Minibinder variants for ribosomal RNA large subunit methyltransferase H

The target is ribosomal RNA large subunit methyltransferase H from Acinetobacter baumannii. Its site is a largely hydrophobic surface of helices and loops, bordered by polar and charged side chains.

Target sequence: MKIRILTIGQKMPAWVLTGFEDYFKRIQPFVQTQVIKLPMAKRGKNDSEADILKYCQIEGESILNALKPNETLIALEVGGRELSTEKLADTMKQWMLEGNDVALAIGGPDGLSDQVRKAAAWHWSLSKLTMPHPLVRILLIEQLYRAMSINHNHPYHRA

The binder has 64 residues, with two helices followed by a loop that forms its tail.

Starting binder sequence: NTFIDSLSRLADILRRKLASGELSPTSREWLEIEDIIFVIDQLMEAARTGTSEEPESKQPYDRL

Structure prediction before any mutation:
């Protein structure tokens, strides 16, 4: 099974890449993980609510068009379900047993479109705390790695 | 909790980047890393106390 992270991206600071790449390298022996960076719709200075909705729709179409056949889509958003590390580890174990390919979608600055939310099998919240968008990407890969360390009895998961 | 531990480990990665000698202390990248370490420390404190205060930051885009 493979995990693909579909992210609506813009230029990221070097520190984001440094933090992400560490965990990205560490997870590969456990599960093949890829990042698919999709273009962010260009924002204006004084965007209306209708303009923002349109940007999210454009970005959402890109996410849906990037899906492969038979991938399970999961939407990351603050309003989703929180998972304990143990529950995430159990979920990932099931994906591996069933051979499910999974796409994890991270939206742009204004979140995910309704099209993506409706297409997703479920919605996942990493934390209810407000945080900078680039930290979401790093925390996602860290949480996946931590869950896999549980499934492989690697000492990383012991705090 | 695991969320605080996750943030702590990220801060450690970034501190090692600063200690590596790869960046000039006057570079924009160095200043951005110092700033985000400060933000991470604030997030860890908010998670410990259950406070929902936003971290102090000069600009939202500096965190993207």
């Amino acid at each position: 099974m493979k995990i693909r992270i579909l992210t609506i991206g813009q230029k990221m600071p070097a520190w984001v890449l440094t933090g992400f790449e560490d965990y990205f390298k560490r997870i590969q022996p456990f599960v093949q993980t890829q990042v698919i960076k999709l273009p962010m719709a260009k924002r204006g200075k004084n965007d209306s609510e209708a303009d923002i909705l349109k940007y999210c729709q454009i970005e959402g179409e890109s996410i849906l068009n990037a899906l492969k056949p038979n991938e399970t889509l999961i939407a990351l958003e603050v309003g989703g379900r929180e998972l304990s590390t143990e529950k995430l580890a159990d979920t990932m174990k099931q994906w591996m047993l069933e051979g499910n390919d999974v796409a994890l979608a991270i939206g742009g600055p204004d979140g995910l479109s309704d099209q993506v939310r409706k297409a997703a099998a479920w919605h996942w919240s990493l934390s209810k705390l407000t945080m900078p968008h680039p930290l979401v990407r790093i925390l996602l890969i860290e949480q996946l790695y931590r869950a896999m360390s549980i499934n492989h009895n690697h000492p990383y998961h012991r705090a | 909790n695991t969320f605080i531990d996750s943030l702590s480990r990220l801060a450690d990665i970034l501190r090692r980047k600063l200690a590596s000698g790869e960046l000039s202390p006057t570079s924009r990248e160095w200043l951005e890393i110092e700033d985000i370490i400060f933000v991470i420390d604030q997030l860890m404190e908010a998670a410990r106390t259950g406070t929902s205060e936003e971290p102090e930051s000069k600009q939202p885009y500096d965190r993207l």

Every structure and binding outcome described here is computed rather than measured. Each trial makes one mutation in the baseline, the best binder so far.

Problem: Does changing glutamate 54 to arginine enhance binding to the target?

Solution: Yes, predicted binding improves greatly, and this variant becomes the baseline. The local contact does not explain it: the glutamate, in the tail, rests against target Thr130, while arginine only grazes it. The benefit may come from a repositioned tail, since binder Tyr61 now meets target Pro132, and binder Asp62 meets target Pro109 and forms a backbone hydrogen bond with His133. The first helix loses some packing, including that of binder Leu14 against target Trp15.

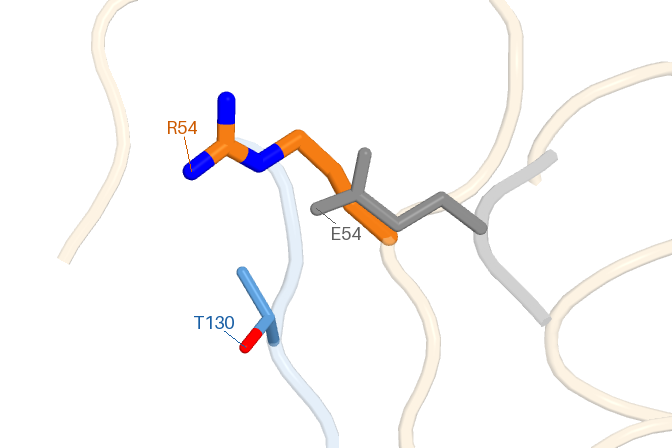
Glutamate 54 to arginine beside target Thr130, with the old side chain gray, the new one orange and the target blue. Throughout, dashed lines are the polar contacts of just the one model drawn; only those that persist from model to model count as bonds in the text.

Problem: Does changing aspartate 62 to serine affect how the binder holds the target?

Solution: It seems to: predicted binding weakens, so aspartate stays. This tail position loses its contact with target Pro109, and its backbone hydrogen bond moves from target His133 to Met131. Serine still touches His133, but the shifted tail apparently fits less well.

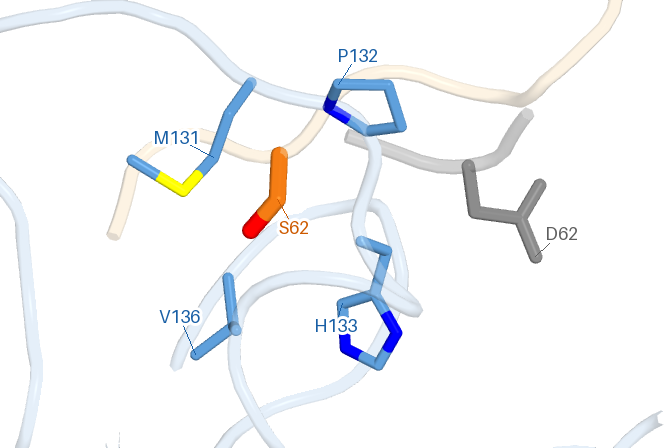
Aspartate 62 to serine near target Met131, Pro132 and His133, with the old binder laid onto the new pose.

Problem: Is changing phenylalanine 3 to asparagine likely to hurt the interaction?

Solution: Yes, it is predicted to hurt badly, and the baseline stands. The ring, on the first helix, lies against target Ser127, Leu129, Met131 and Leu139. With asparagine, the binder cannot be placed reliably, which suggests that a small polar group cannot replace this hydrophobic anchor.

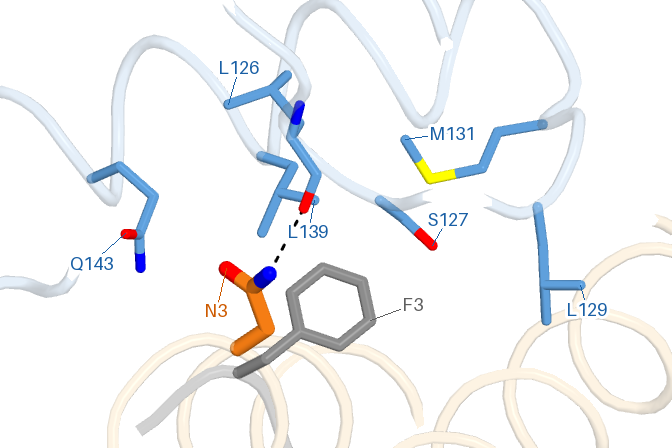
Phenylalanine 3 to asparagine among target Ser127, Leu129, Met131 and Leu139.

Problem: How should the leucine 10 to isoleucine variant rank against the baseline?

Solution: Above it in predicted binding, so the mutation is carried forward. On the first helix, leucine touches target Ile138, whereas isoleucine also reaches Leu139 and Glu142. Branching nearer the backbone seems to suit this surface. Binder Leu7 loses target Leu139, but binder Leu14 regains target Trp15, and binder Arg9 adds a hydrogen bond to the backbone of target Arg158.

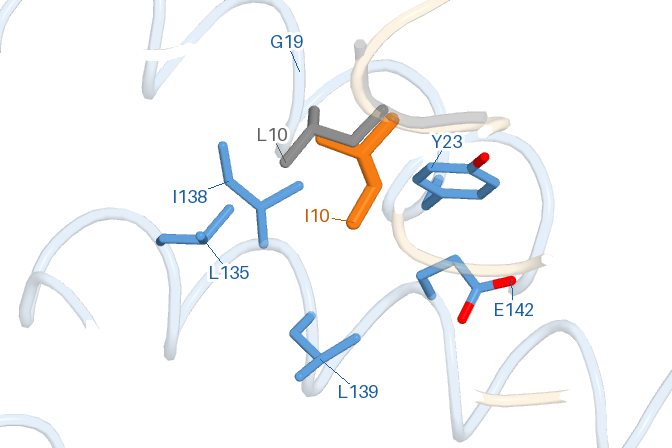
Leucine 10 to isoleucine beside target Ile138, Leu139 and Glu142.

Problem: How would you characterise the impact of leucine 14 to phenylalanine on the bound state?

Solution: The modelled bound state is stabilised, and the mutation joins the baseline. Leucine, on the first helix, reaches only target Trp15. Phenylalanine adds Thr18, Gly19 and Ile138, its broad ring probably filling space between the target's helices.

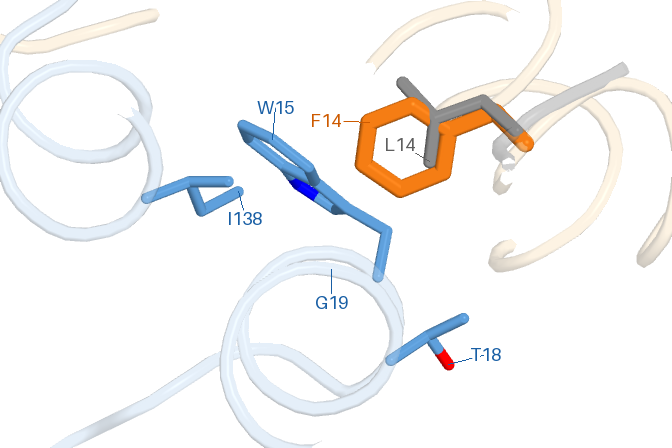
Leucine 14 to phenylalanine among target Trp15, Thr18, Gly19 and Ile138.

Problem: Is the phenylalanine 14 to threonine variant worth pursuing?

Solution: No, it is predicted to bind far worse, so phenylalanine remains. Threonine keeps none of the ring's contacts, and binder Tyr61 also loses target Trp15. The short, polar side chain presumably leaves the space empty.

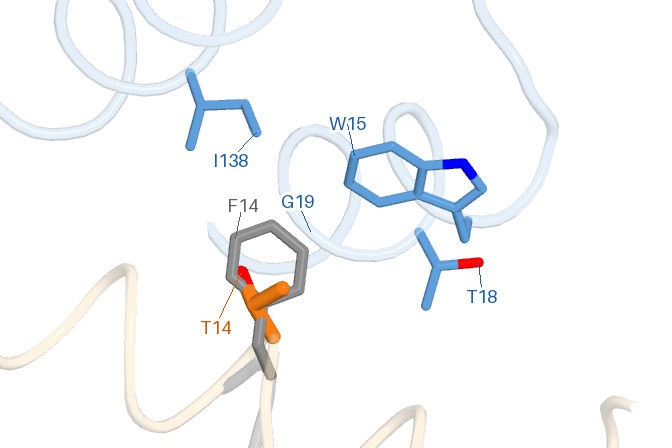
Phenylalanine 14 to threonine among target Trp15, Thr18, Gly19 and Ile138.

Problem: Does changing glutamate 29 to isoleucine enhance binding?

Solution: No, predicted binding is essentially unaltered, and glutamate stays. On the second helix, isoleucine keeps the contact with target Ala14 and adds Trp15. However, binder Ile33 loses Trp15 and binder Asp5 loses target Ala159, so the changes may cancel.

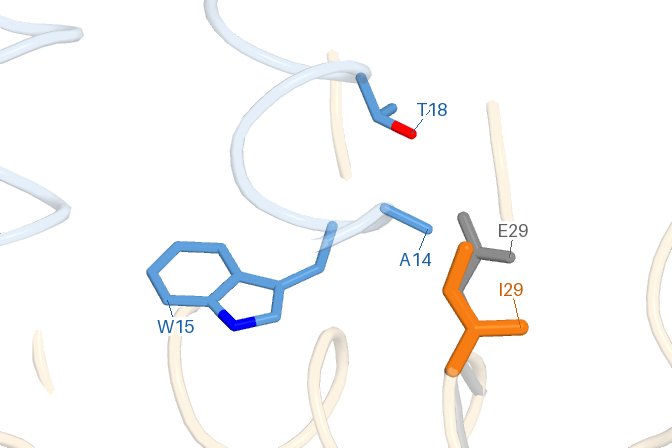
Glutamate 29 to isoleucine near target Ala14, Trp15 and Thr18.

Problem: Does changing leucine 64 to aspartate affect how the binder binds?

Solution: It doesn't appear to in the prediction, and the baseline is retained. Leucine, at the tail's tip, lies against target His133, while aspartate only brushes Lys11, Met40 and His133. Binder Phe3 also loses target Met131. The terminal side chain seems to contribute little.

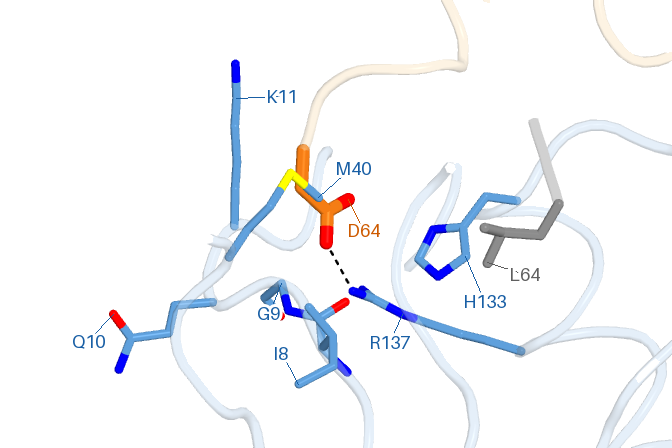
Leucine 64 to aspartate near target Lys11, Met40 and His133, with the old binder laid onto the new pose.

Problem: Could you tell me whether changing glutamate 29 to tyrosine is likely to hurt the interaction?

Solution: No, the predicted interaction stays about the same, and the mutation is not kept. Where glutamate only touches target Ala14, tyrosine also meets Trp15 and forms hydrogen bonds to Thr18 and the Ala14 backbone. These gains may be offset as binder Phe14 loses target Ile138 and binder Ile33 loses target Trp15.

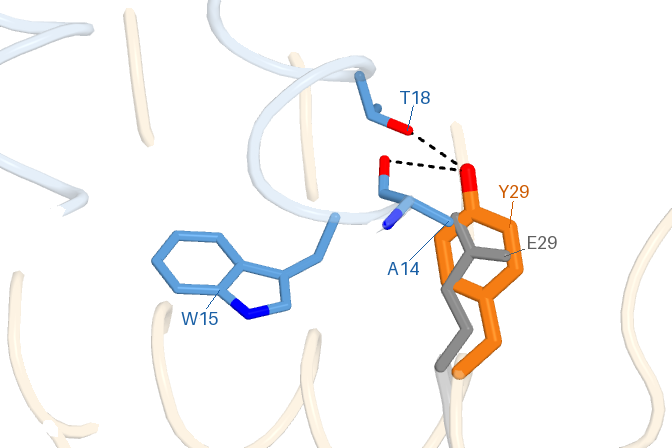
Glutamate 29 to tyrosine near target Ala14, Trp15 and Thr18.

Problem: Where should the isoleucine 13 to tyrosine variant rank against the baseline?

Solution: Far below it in predicted binding, so isoleucine stays. This first-helix position trades target Thr18 and Tyr23 for Gly19 and Asp22. Binder Phe14 and Lys17 also lose Thr18, and binder Glu29 loses target Ala14. Despite new contacts elsewhere, the bulky ring probably displaces the binder from this target helix.

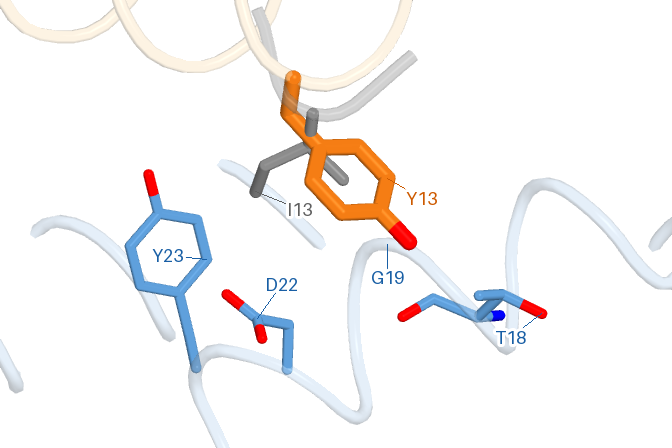
Isoleucine 13 to tyrosine beside target Thr18, Gly19, Asp22 and Tyr23.

Problem: What is the impact of leucine 64 to glutamine on the bound state?

Solution: The modelled bound state is about as stable as before, and leucine remains. Glutamine only skims target His133, and binder Phe3 again loses target Met131. As with aspartate, the tail's tip seems to tolerate a polar side chain.

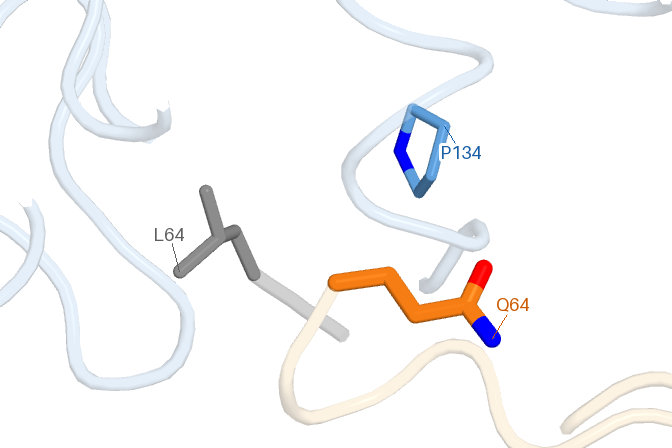
Leucine 64 to glutamine near target Pro134, with the old binder laid onto the new pose.

Problem: Is the isoleucine 36 to tryptophan variant worth pursuing?

Solution: No, its predicted binding is much worse, and the baseline holds. Isoleucine, on the second helix, sits against target Trp15 and Leu135. Tryptophan adds Pro132 and Pro134, but binder Phe14, Glu29 and Tyr61 lose target Thr18, Ala14 and Trp15, respectively. The large ring may act as a wedge, gaining contacts at its neighbours' expense.

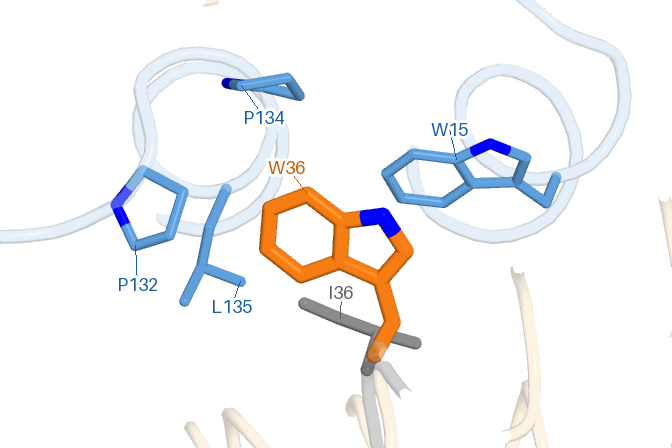
Isoleucine 36 to tryptophan among target Trp15, Pro132, Pro134 and Leu135.

Problem: Does changing proline 55 to threonine enhance binding?

Solution: No, computed binding is much the same, so proline stays. This tail residue only grazes target Thr130, and threonine makes no lasting contact. Binder Tyr61 loses target Trp15, apparently at little cost.

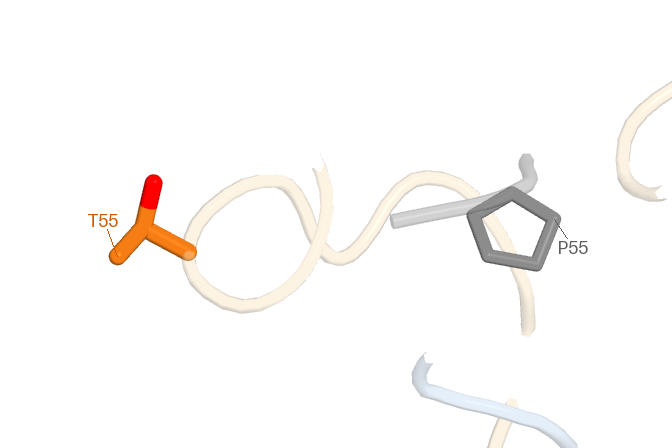
Proline 55 to threonine, with the old binder laid onto the new pose and no target residue close enough to draw.

Problem: Does changing arginine 16 to glutamate affect binding?

Solution: The prediction suggests not, and arginine is retained. Neither side chain holds a contact with the target from this first-helix position, which probably explains why reversing the charge is tolerated.

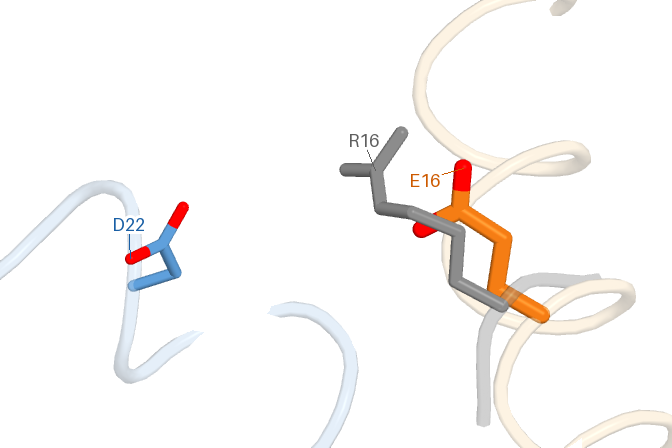
Arginine 16 to glutamate, shown with target Asp22.

Problem: Is changing serine 6 to arginine likely to hurt the interaction?

Solution: Yes, it is expected to hurt, so serine stays. From the first helix, serine forms hydrogen bonds with target Glu142, Gln143 and Arg146. Arginine makes a salt bridge to Glu142 and a hydrogen bond to target Thr85, but brings its positive charge close to Arg146. Binder Phe3, Ile10 and Ala46 also lose packing. Repulsion and crowding plausibly outweigh the new bonds.

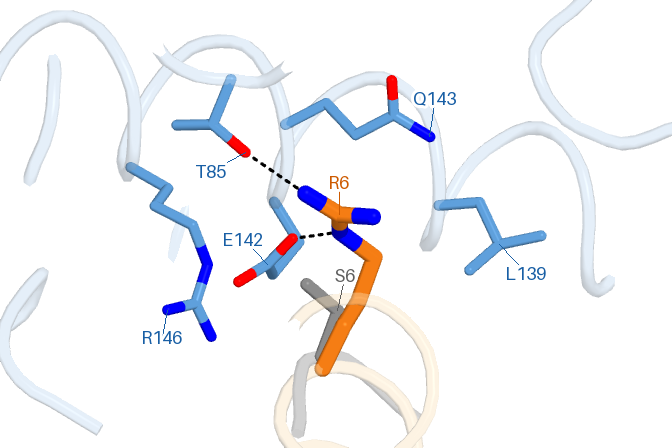
Serine 6 to arginine among target Thr85, Glu142, Gln143 and Arg146.

Problem: How should the arginine 63 to tryptophan variant rank against the baseline?

Solution: Above it in predicted binding, and the mutation is kept. Arginine, in the tail, only brushes target Pro109 and His133, whereas tryptophan lies across Thr130, Met131 and Pro132. Binder Leu64 gains a backbone hydrogen bond with target Met131 and a contact with Val136. The flat ring probably helps seat the tail on this largely nonpolar loop.

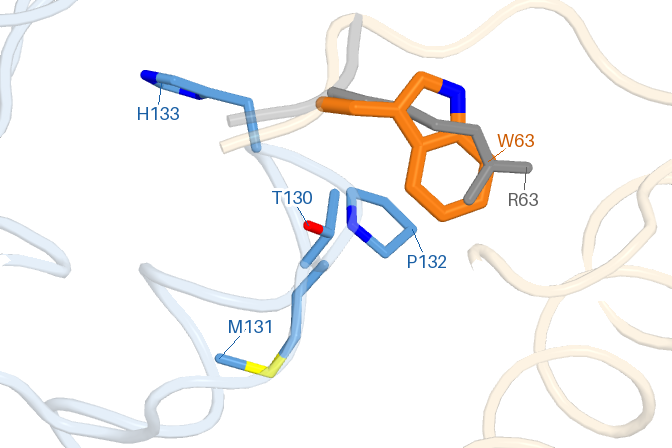
Arginine 63 to tryptophan beside target Thr130, Met131, Pro132 and His133.

The best design combines glutamate 54 to arginine, leucine 10 to isoleucine, leucine 14 to phenylalanine and arginine 63 to tryptophan. It is predicted to bind far better than the start, with a confidently modelled interface.

Final binder sequence: NTFIDSLSRIADIFRRKLASGELSPTSREWLEIEDIIFVIDQLMEAARTGTSERPESKQPYDWL

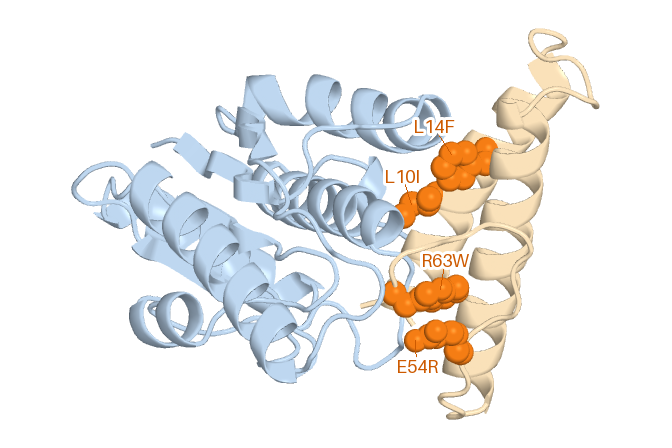
The final complex, with the target pale blue, the binder pale orange and side chains that differ from the start as orange spheres.

Against this target, the predictions favor a closely fitted hydrophobic face. Binder Phe3 supplies a ring for target Leu129 and Leu139, and binder Phe14 another for target Trp15, Thr18 and Gly19. Compact, branched isoleucines suit binder positions 10, 13 and 36. At the polar border, small binder Ser6 suits target Glu142, Gln143 and Arg146. In the tail, the predictions favor Arg54, Asp62 and aromatic Trp63, along with backbone hydrogen bonds to target Met131 and His133.

They disfavor small polar replacements at binder positions 3 and 14, serine at 62, and bulky residues at 6, 13 and 36, even when these make new contacts. The substitutions tried at 16, 29, 55 and 64 make little predicted difference.